# A nanobody against a thioredoxin domain: reading the interface

A tryptophan on a surface loop is the most distinctive residue of this site, offering a binder a broad aromatic face to lean on. It belongs to our target, a thioredoxin domain-containing protein from Streptomycetaceae. The binder is a nanobody (VHH) of 114 residues. Every structure and binding outcome here is a computational prediction, and none comes from an experiment.

Target sequence: MAAVGVHHPKEDAEFDFVLAHVGGPVLAYFWGVWAAACKDLEPVVKDVAREYAGRVAVVRTDIVRCPAATKRYEVLGAPTFVLIRDGEAVATTTEATDGAGVRAFLDAHL

Starting nanobody: DVQLQESGGGLVQAGGSLRLSCAASGSISSFNVMGWWRQAPGKEREFVARILRDGSTDLADSVKGRFTISIDSAENTLALQMNRLKPEDTAVYYCFAYTRRFYWGQGTQVTVSS

Predicted starting complex, target first:
């Protein structure tokens, strides 16, 4: 399996579709266009998606455009990372603001 | 703590217009983003429109060309101008704002009759 990359649902219907079809755990990255920390995370998330291919699917979720996902996973701000297994949040962090933080989060919970 | 209050909802015939307003307890210029979500009966909350501090806007595809979002700095209010309303636009409309976290109001009902 050589599929790599970050899923970019435009809205909640696409978010739900991606979760239903990727199989296995999902790292949902909730981001906001206004958040400077999210800008710094863009290359990090791309690298993580490549590095963890086959172990987790990365879904980049606009916190404003996907309000149902945002509410469902109790996300209050950006950036927020939620590890999802079978549709349920198994871990959440608002403290992962760089590559080391994101990798540590994944390594602790996968 | 941020308080938001929506107004301007009501019953309108298809093809009609409504203007929603959202009053904020703090200065609107302090928010990173403001906007509108809506929730129709039996459905999940969905995105309608948002405006950033720099004035840039984004709208859901279903309302583009019909709805306009704007800020009235003098009145410290957010507005949603809704034109060419359709029955599918019937929902409770919630004003939201973000500064470090989301805040939203209690909502205002918009009902579009065919």
């Amino acid at each position: 399996m050589a599929a790599v990359g970050v899923h970019h649902p435009k809205e909640d219907a696409e978010f739900d579709f991606v979760l239903a079809h990727v199989g296995g755990p999902v790292l949902a990255y909730f981001w906001g266009v206004w958040a400077a920390a999210c800008k710094d995370l863009e290359p990090v998330v791309k690298d993580v998606a490549r590095e963890y291919a086959g172990r987790v699917a990365v879904v980049r979720t606009d916190i404003v455009r996907c309000p149902a996902a945002t509410k469902r996973y109790e996300v209050l701000g950006a950036p927020t990372f939620v590890l999802i297994r079978d549709g349920e949040a198994v871990a959440t962090t608002t403290e992962a603001t760089d590559g080391a933080g994101v990798r540590a989060f994944l390594d602790a919970h996968l | 703590d941020v308080q938001l209050q929506e107004s301007g909802g009501g019953l309108v015939q298809a093809g009609g217009s409504l203007r929603l307003s959202c009053a904020a307890s703090g200065s609107i210029s302090s928010f990173n983003v403001m906007g509108w979500w809506r929730q129709a009966p039996g459905k999940e909350r969905e995105f309608v429109a948002r405006i950033l501090r720099d004035g840039s806007t984004d709208l859901a595809d279903s309302v583009k060309g019909r709805f306009t979002i704007s800020i009235d700095s003098a009145e410290n209010t957010l507005a949603l101008q809704m034109n060419r309303l359709k029955p599918e636009d019937t929902a409770v409309y919630y004003c939201f704002a973000y500064t470090r976290r989301f805040y939203w109001g209690q909502g205002t009902q918009v009902t579009v009759s065919s």

Numbering runs sequentially along each chain, without an antibody scheme. Both chains have a V33, so watch whose residue is meant. Swaps are always in the binder, and each mutant is built on the best design so far and compared with it.

At the start, the binder's CDR1 and CDR2 meet the target loop holding V33 and the tryptophan, W34. CDR3 reaches target I63, V64 and the loop around L76, while framework residues lie against target V64, R65 and P67.

## The rim around target V33 and W34

We begin with L52F in CDR2, where the leucine rests on target V33. Scored against the target, this mutant shows about the same predicted affinity, so the starting design stays. The binder shifts position, and the phenylalanine finds no lasting partner. Because the pose changes, this says little about whether a ring fits the original spot.

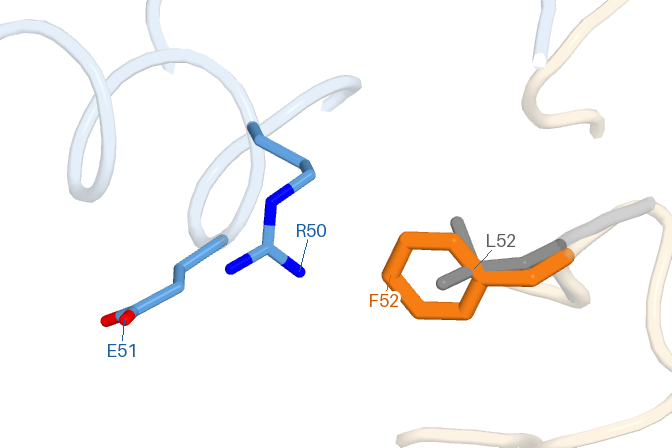
L52F with the old binder laid onto the new pose, showing the old side chain in gray, the new one in orange and target R50 and E51 in blue. Here and below, any dashes link polar atoms that lie close in one sampled model; some don't hold up in repeat predictions, and the text doesn't count them.

In N32D+L52G, the CDR1 asparagine being replaced lies against target W34, and the leucine against target V33. Given these swaps, the binder is predicted to bind worse. D32 still meets W34, G52 loses hold of V33, and binder R50 gains a salt bridge to target D62. Either the new charge beside an aromatic ring or the missing leucine could be responsible.

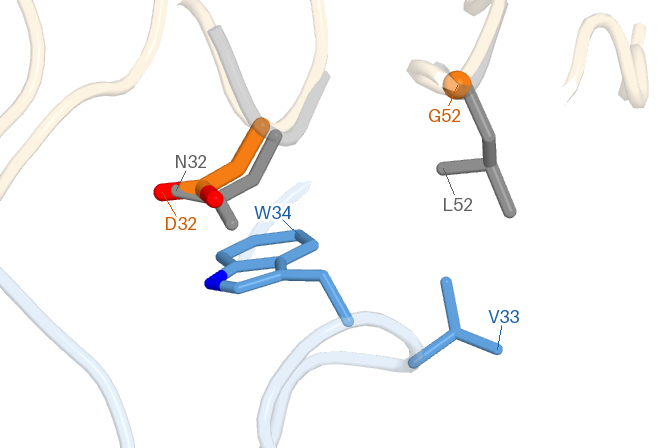
N32D+L52G beside target V33 and W34.

The next mutant is V33L+L59I. Binder V33 sits against target W34, and L59 in CDR2 only grazes target R65. Carrying both swaps, the binder is predicted to bind worse than the best design so far. L33 reaches target V64 as well as W34, binder F102 also picks up W34, and I59 has no regular contact. The added packing does not explain the loss, and neither swap is isolated.

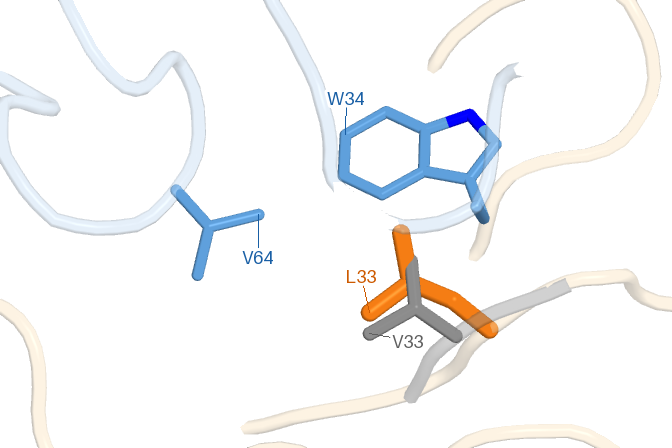
V33L with target W34 and V64.

## CDR3 and CDR2 on the hydrophobic patch

F102V changes a CDR3 phenylalanine that covers target I63 and V64 and makes a backbone-to-backbone hydrogen bond with target L76. Under this swap, predicted affinity falls sharply. The binder can no longer be placed with confidence. Valine is hydrophobic too, but probably too short to cover the same surface.

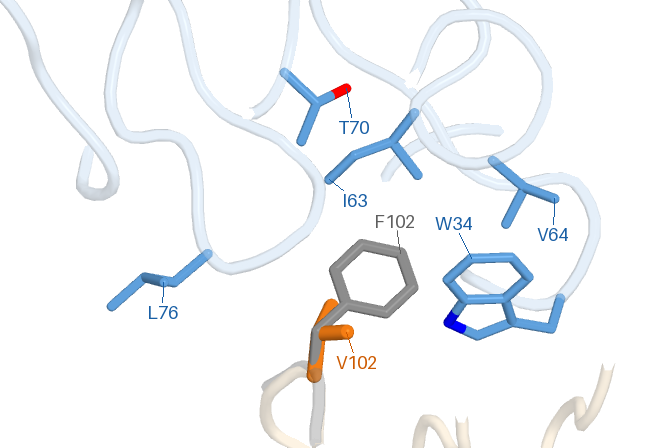
F102V laid onto the earlier design's pose, with target W34, I63, V64, T70 and L76.

L52A returns to the leucine on target V33. The predicted binding outlook is strongly negative, and no reliable complex emerges. Lost hydrophobic contact may contribute, but it cannot be the whole story: phenylalanine also gives up that contact, and the mutant with glycine still finds a pose.

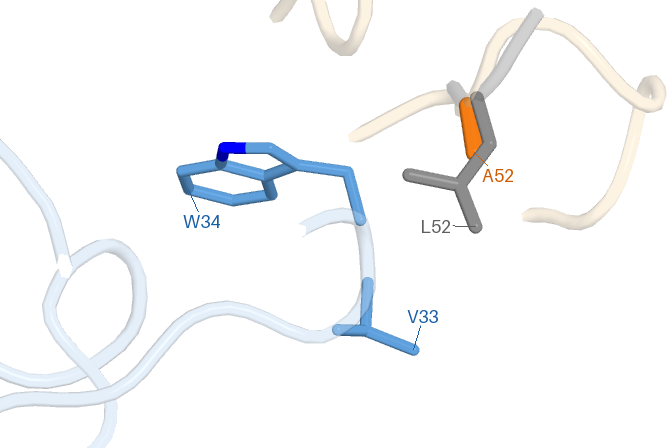
L52A near target V33 and W34.

F96D+R101E alters CDR3 where F96 rests on target V64 and R101 lies along target L76. The computed result is a large loss in affinity, with the binding arrangement left uncertain. Both swaps put a carboxylate where the partner was hydrophobic, which plausibly costs hydration without offering a compensating charge. We cannot divide the blame between them.

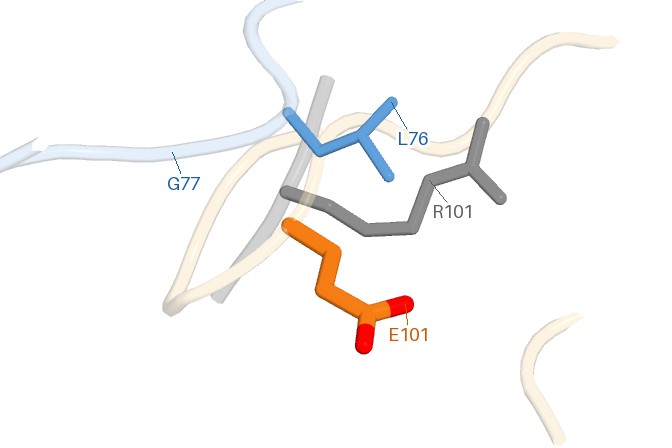
R101E near target L76 and G77.

Y98F removes the hydroxyl from a CDR3 tyrosine that touches target W34 and G77 and hydrogen-bonds to the backbone of target A78. With this swap the binder is expected to bind better, and the mutant becomes the best design so far. F98 keeps W34 and now meets target I63, T70 and L76.

Its neighbours adjust too: binder V33 gains target V64, L52 gains W34, and F102 gains P67. Framework W37 loses its hydrogen bond to the V64 backbone, while E44 and R45 leave target A68 and P67. Freed from satisfying a hydroxyl, the ring seems to settle among nonpolar groups, a trade apparently worth the lost hydrogen bonds.

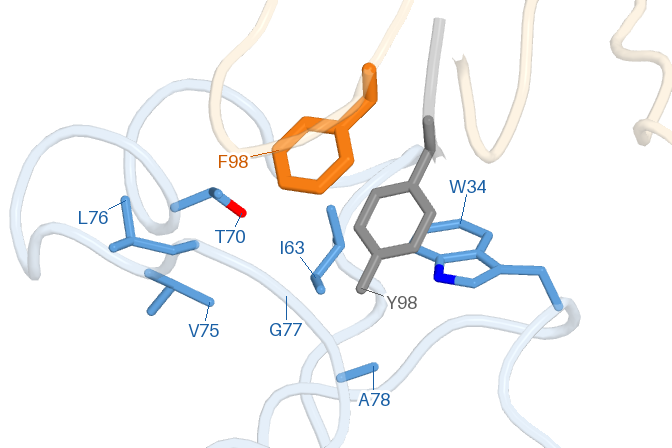
Y98F among target W34, I63, T70, V75, L76, G77 and A78.

## Around target W34, I63 and V64

With F98 in place, N32I changes the asparagine against target W34. This binder is predicted to bind far worse than the best design so far. I32 still touches W34, but binder V33 loses target V64, L52 loses W34, and F98 loses I63. Binder W37 regains its hydrogen bond, while R45 comes close to the like-charged target K71. The branched side chain may disturb the seating of the surrounding loops.

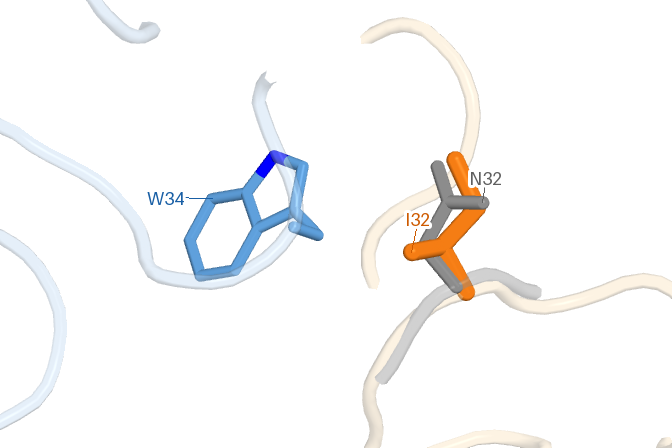
N32I beside target W34, with the old binder laid onto the new pose.

V33Y replaces the binder valine that now touches both target W34 and V64. Modelled affinity drops steeply, and no dependable pose is found. A tyrosine probably needs more room than this spot allows, which would also fit the earlier setback with the mutant containing leucine here.

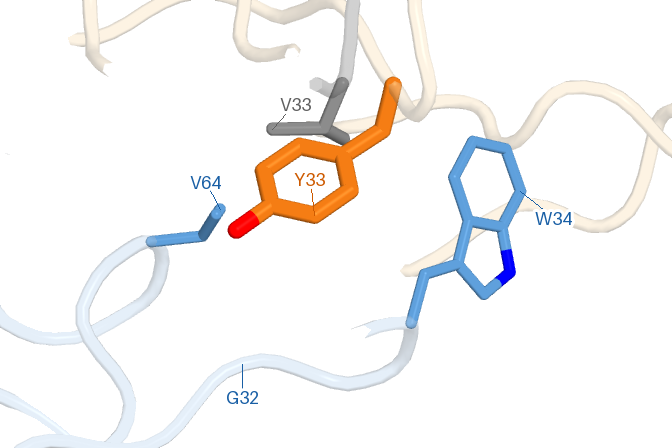
V33Y with target G32, W34 and V64.

F102L changes the ring that, in this design, lies on target I63, P67 and T70. The predicted outlook for binding is strongly negative. L102 makes a backbone hydrogen bond with target L76 but does not reproduce the ring's packing. Binder F98 trades T70 for G77, L52 loses W34, and R50 pairs with target D62. Together with the valine result, this suggests that position 102 needs a broad ring.

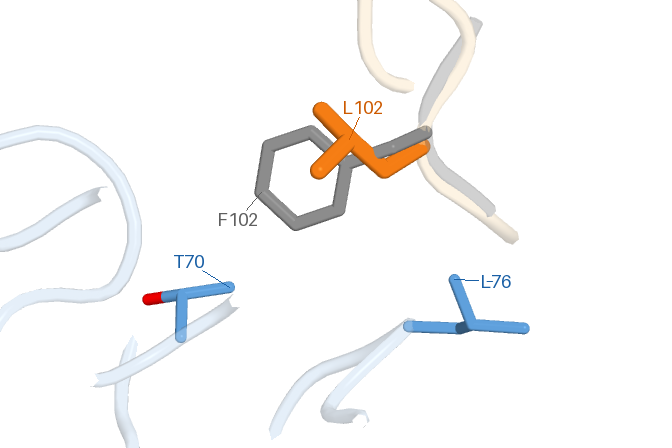
F102L near target T70 and L76, with the old binder laid onto the new pose.

## CDR2 and the base of CDR3

L52S+S56I changes the leucine lying on target V33 and W34, along with a CDR2 serine that has no consistent target contact. The pair gives a predicted gain in affinity and is carried forward with F98. S52 only brushes V33 and W34, while I56 now rests on V33.

Binder R50 gains a salt bridge to target D62, although it also nears the like-charged R65. Binder D58 approaches D62, and W104 leaves target P67. Isoleucine may be taking over the leucine's job, which would explain why a small residue at 52 is acceptable here. Neither swap is tested alone, so the credit belongs to the pair.

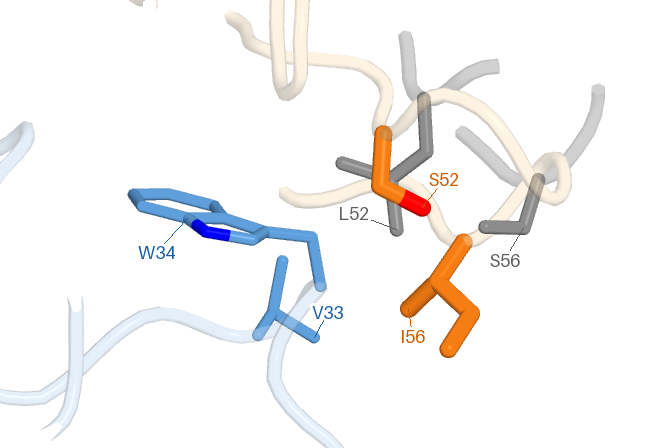
L52S+S56I against target V33 and W34.

In L59P+F96E, the leucine makes glancing contact with target R65 and the phenylalanine sits on target V64. Given these swaps, the binder is predicted to bind far worse. Its position on the target is unresolved. Proline could distort the backbone, and glutamate is a poor partner for valine; either might be enough.

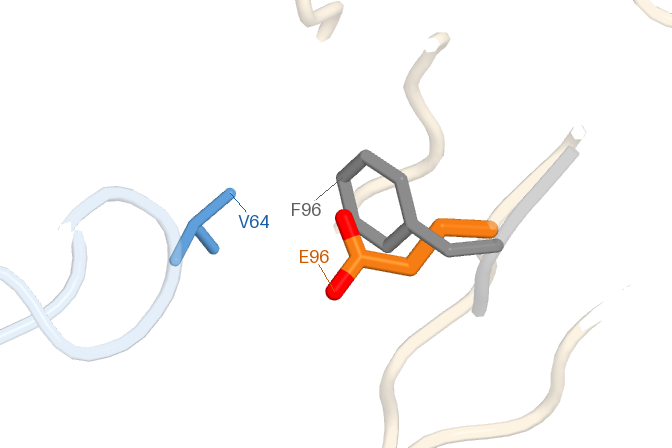
F96E near target V64.

F96S+F98Y changes the ring on target V64 together with the ring among target W34, I63, T70 and L76. Carrying both, the binder is expected to bind far worse than the best design so far, and it has no trustworthy pose. The starting design holds a pose with Y98, so suspicion falls on losing F96, although the two effects are not separated.

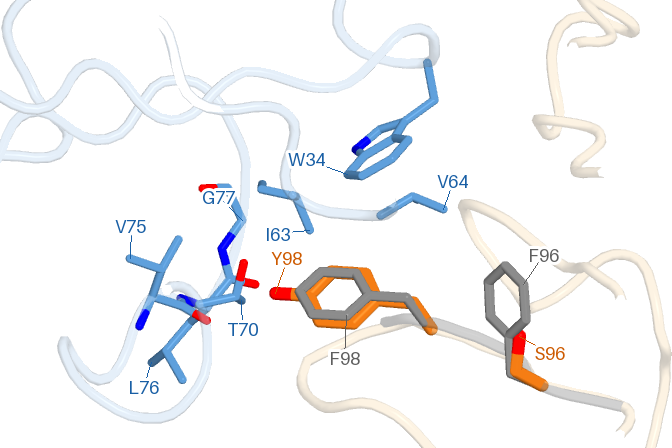
F96S+F98Y laid onto the earlier design's pose, with target W34, I63, V64, T70, V75, L76 and G77.

D54S replaces a CDR2 aspartate that makes no sustained contact with the target. Under this swap, computed affinity falls a long way. S54 has no partner either, yet the pose moves: binder V33 leaves target V64, and W37 and R50 move away from R65. The starting design's framework contacts from W37, E44 and R45 return. Direct contacts do not explain this, though D54 may help shape its loop.

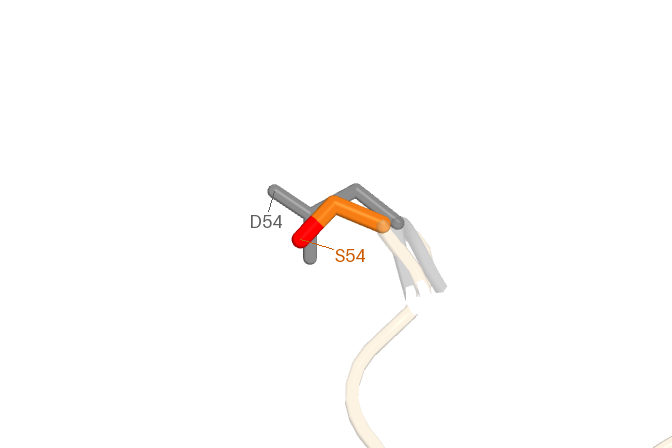
D54S with the old binder laid onto the new pose, and no target residue close enough to draw.

## Beside target D62, R65 and L76

R50F replaces a CDR2 arginine that forms a salt bridge with target D62, leans on V64 and sits near the positive R65. The computed binding outlook is neutral, and the swap is not kept. F50 lies against target V33 and V64. Nonpolar contact and relief from repulsion may roughly balance the lost salt bridge.

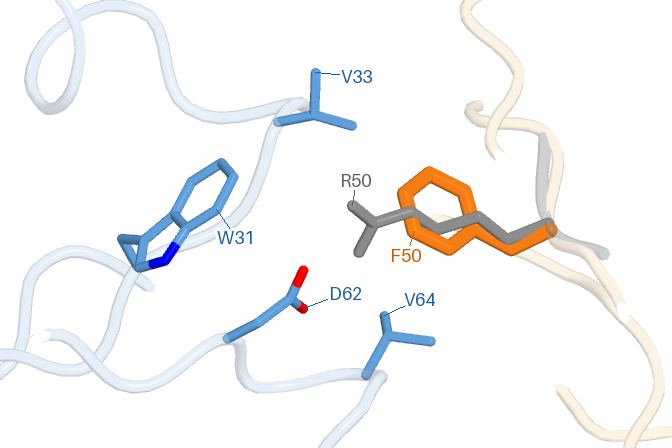
R50F with target W31, V33, D62 and V64.

L59R+R100K changes the leucine grazing target R65 and a CDR3 arginine whose backbone hydrogen-bonds to that of target L76. Predicted affinity is about unchanged, so the best design so far stands. R59 still only skims R65, K100 keeps the hydrogen bond, and binder D58 is no longer close to target D62. A bond between backbones can plausibly survive such a conservative swap.

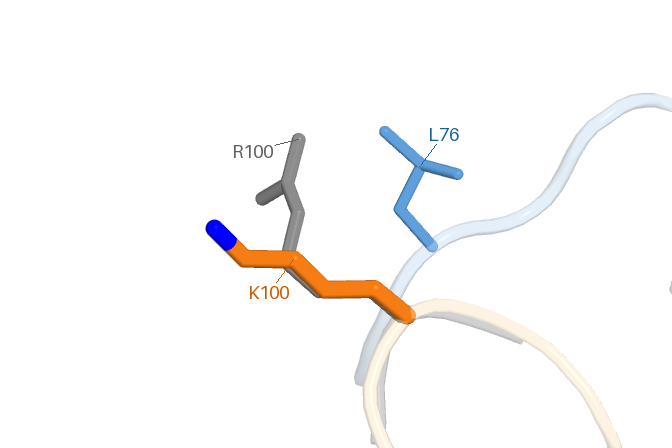
R100K beside target L76.

L59E puts the opposite charge in place of that same leucine at the edge of target R65. The binder is expected to bind much as before, and L59 stays. The glutamate makes only slight contact with R65 and forms no salt bridge. With both charges tolerated, this side chain probably faces mostly solvent.

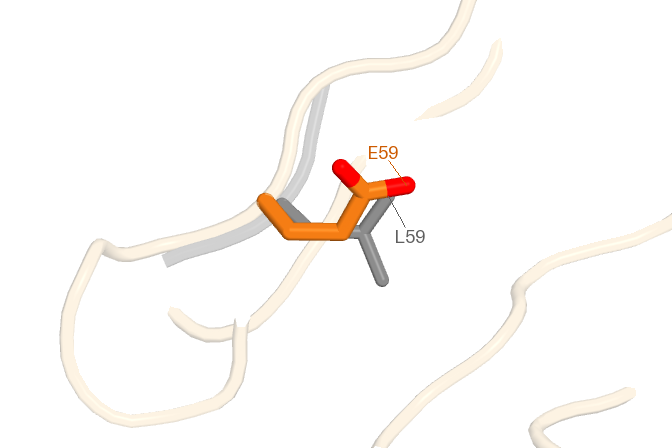
L59E, with no target residue close enough to draw.

R50S shortens the arginine that pairs with target D62, touches V64 and lies near R65. Carrying this swap, the binder is predicted to bind better than the best design so far, and it is kept. S50 only brushes V64, and the backbone of binder L59 gains a hydrogen bond to target R65. Phenylalanine also removes the charge, without a gain, so relief from repulsion seems insufficient on its own. The small serine may also leave R65 room to settle.

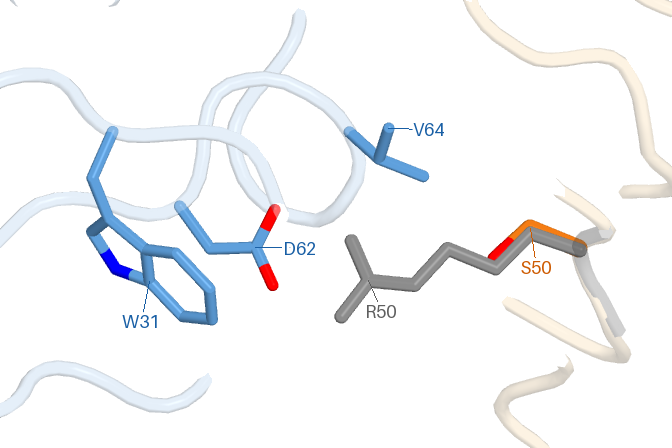
R50S with target W31, D62 and V64.

## The whole interface

The best design overall carries R50S+L52S+S56I+Y98F. It is predicted to bind far better than the starting nanobody, and its interface is modelled with confidence.

Final sequence: DVQLQESGGGLVQAGGSLRLSCAASGSISSFNVMGWWRQAPGKEREFVASISRDGITDLADSVKGRFTISIDSAENTLALQMNRLKPEDTAVYYCFAFTRRFYWGQGTQVTVSS

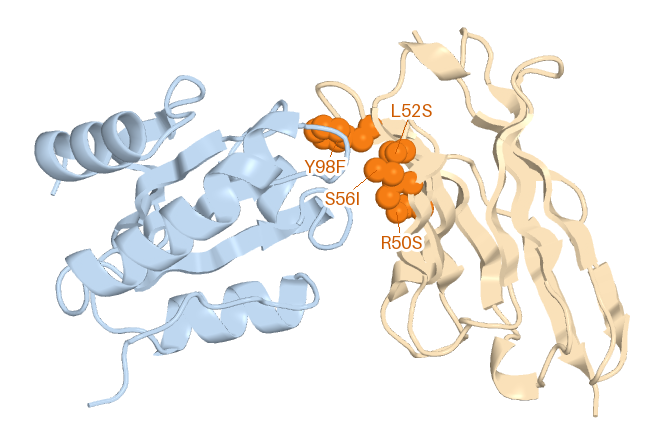
The final complex, with the target in pale blue, the binder in pale orange and the side chains that differ from the start as orange spheres.

## What this target wants

The predictions favor aromatic rings from CDR3 over the target's hydrophobic patch. Binder F98 meets target W34, I63, T70 and L76, where phenylalanine is preferred to tyrosine. F102 covers target I63, V64, P67 and T70, and neither valine nor leucine can stand in. F96 on target V64 also looks worth keeping, though it is only ever changed alongside another residue.

At target W34, the models prefer the compact N32 and V33 of CDR1. In CDR2 they favor serine at 50, and serine at 52 paired with I56 on target V33. Binder D58 forms a salt bridge with target R65, and framework W37 and F47 lie against the same stretch. Positions 59 and 100 contribute backbone hydrogen bonds, to target R65 and L76, and tolerate some side-chain variation.

The predictions argue against charged or small polar replacements for F96, bulk at binder 33, isoleucine at 32, and trimming L52 alone to alanine. They also warn against treating D54 as free to change merely because it does not touch the target.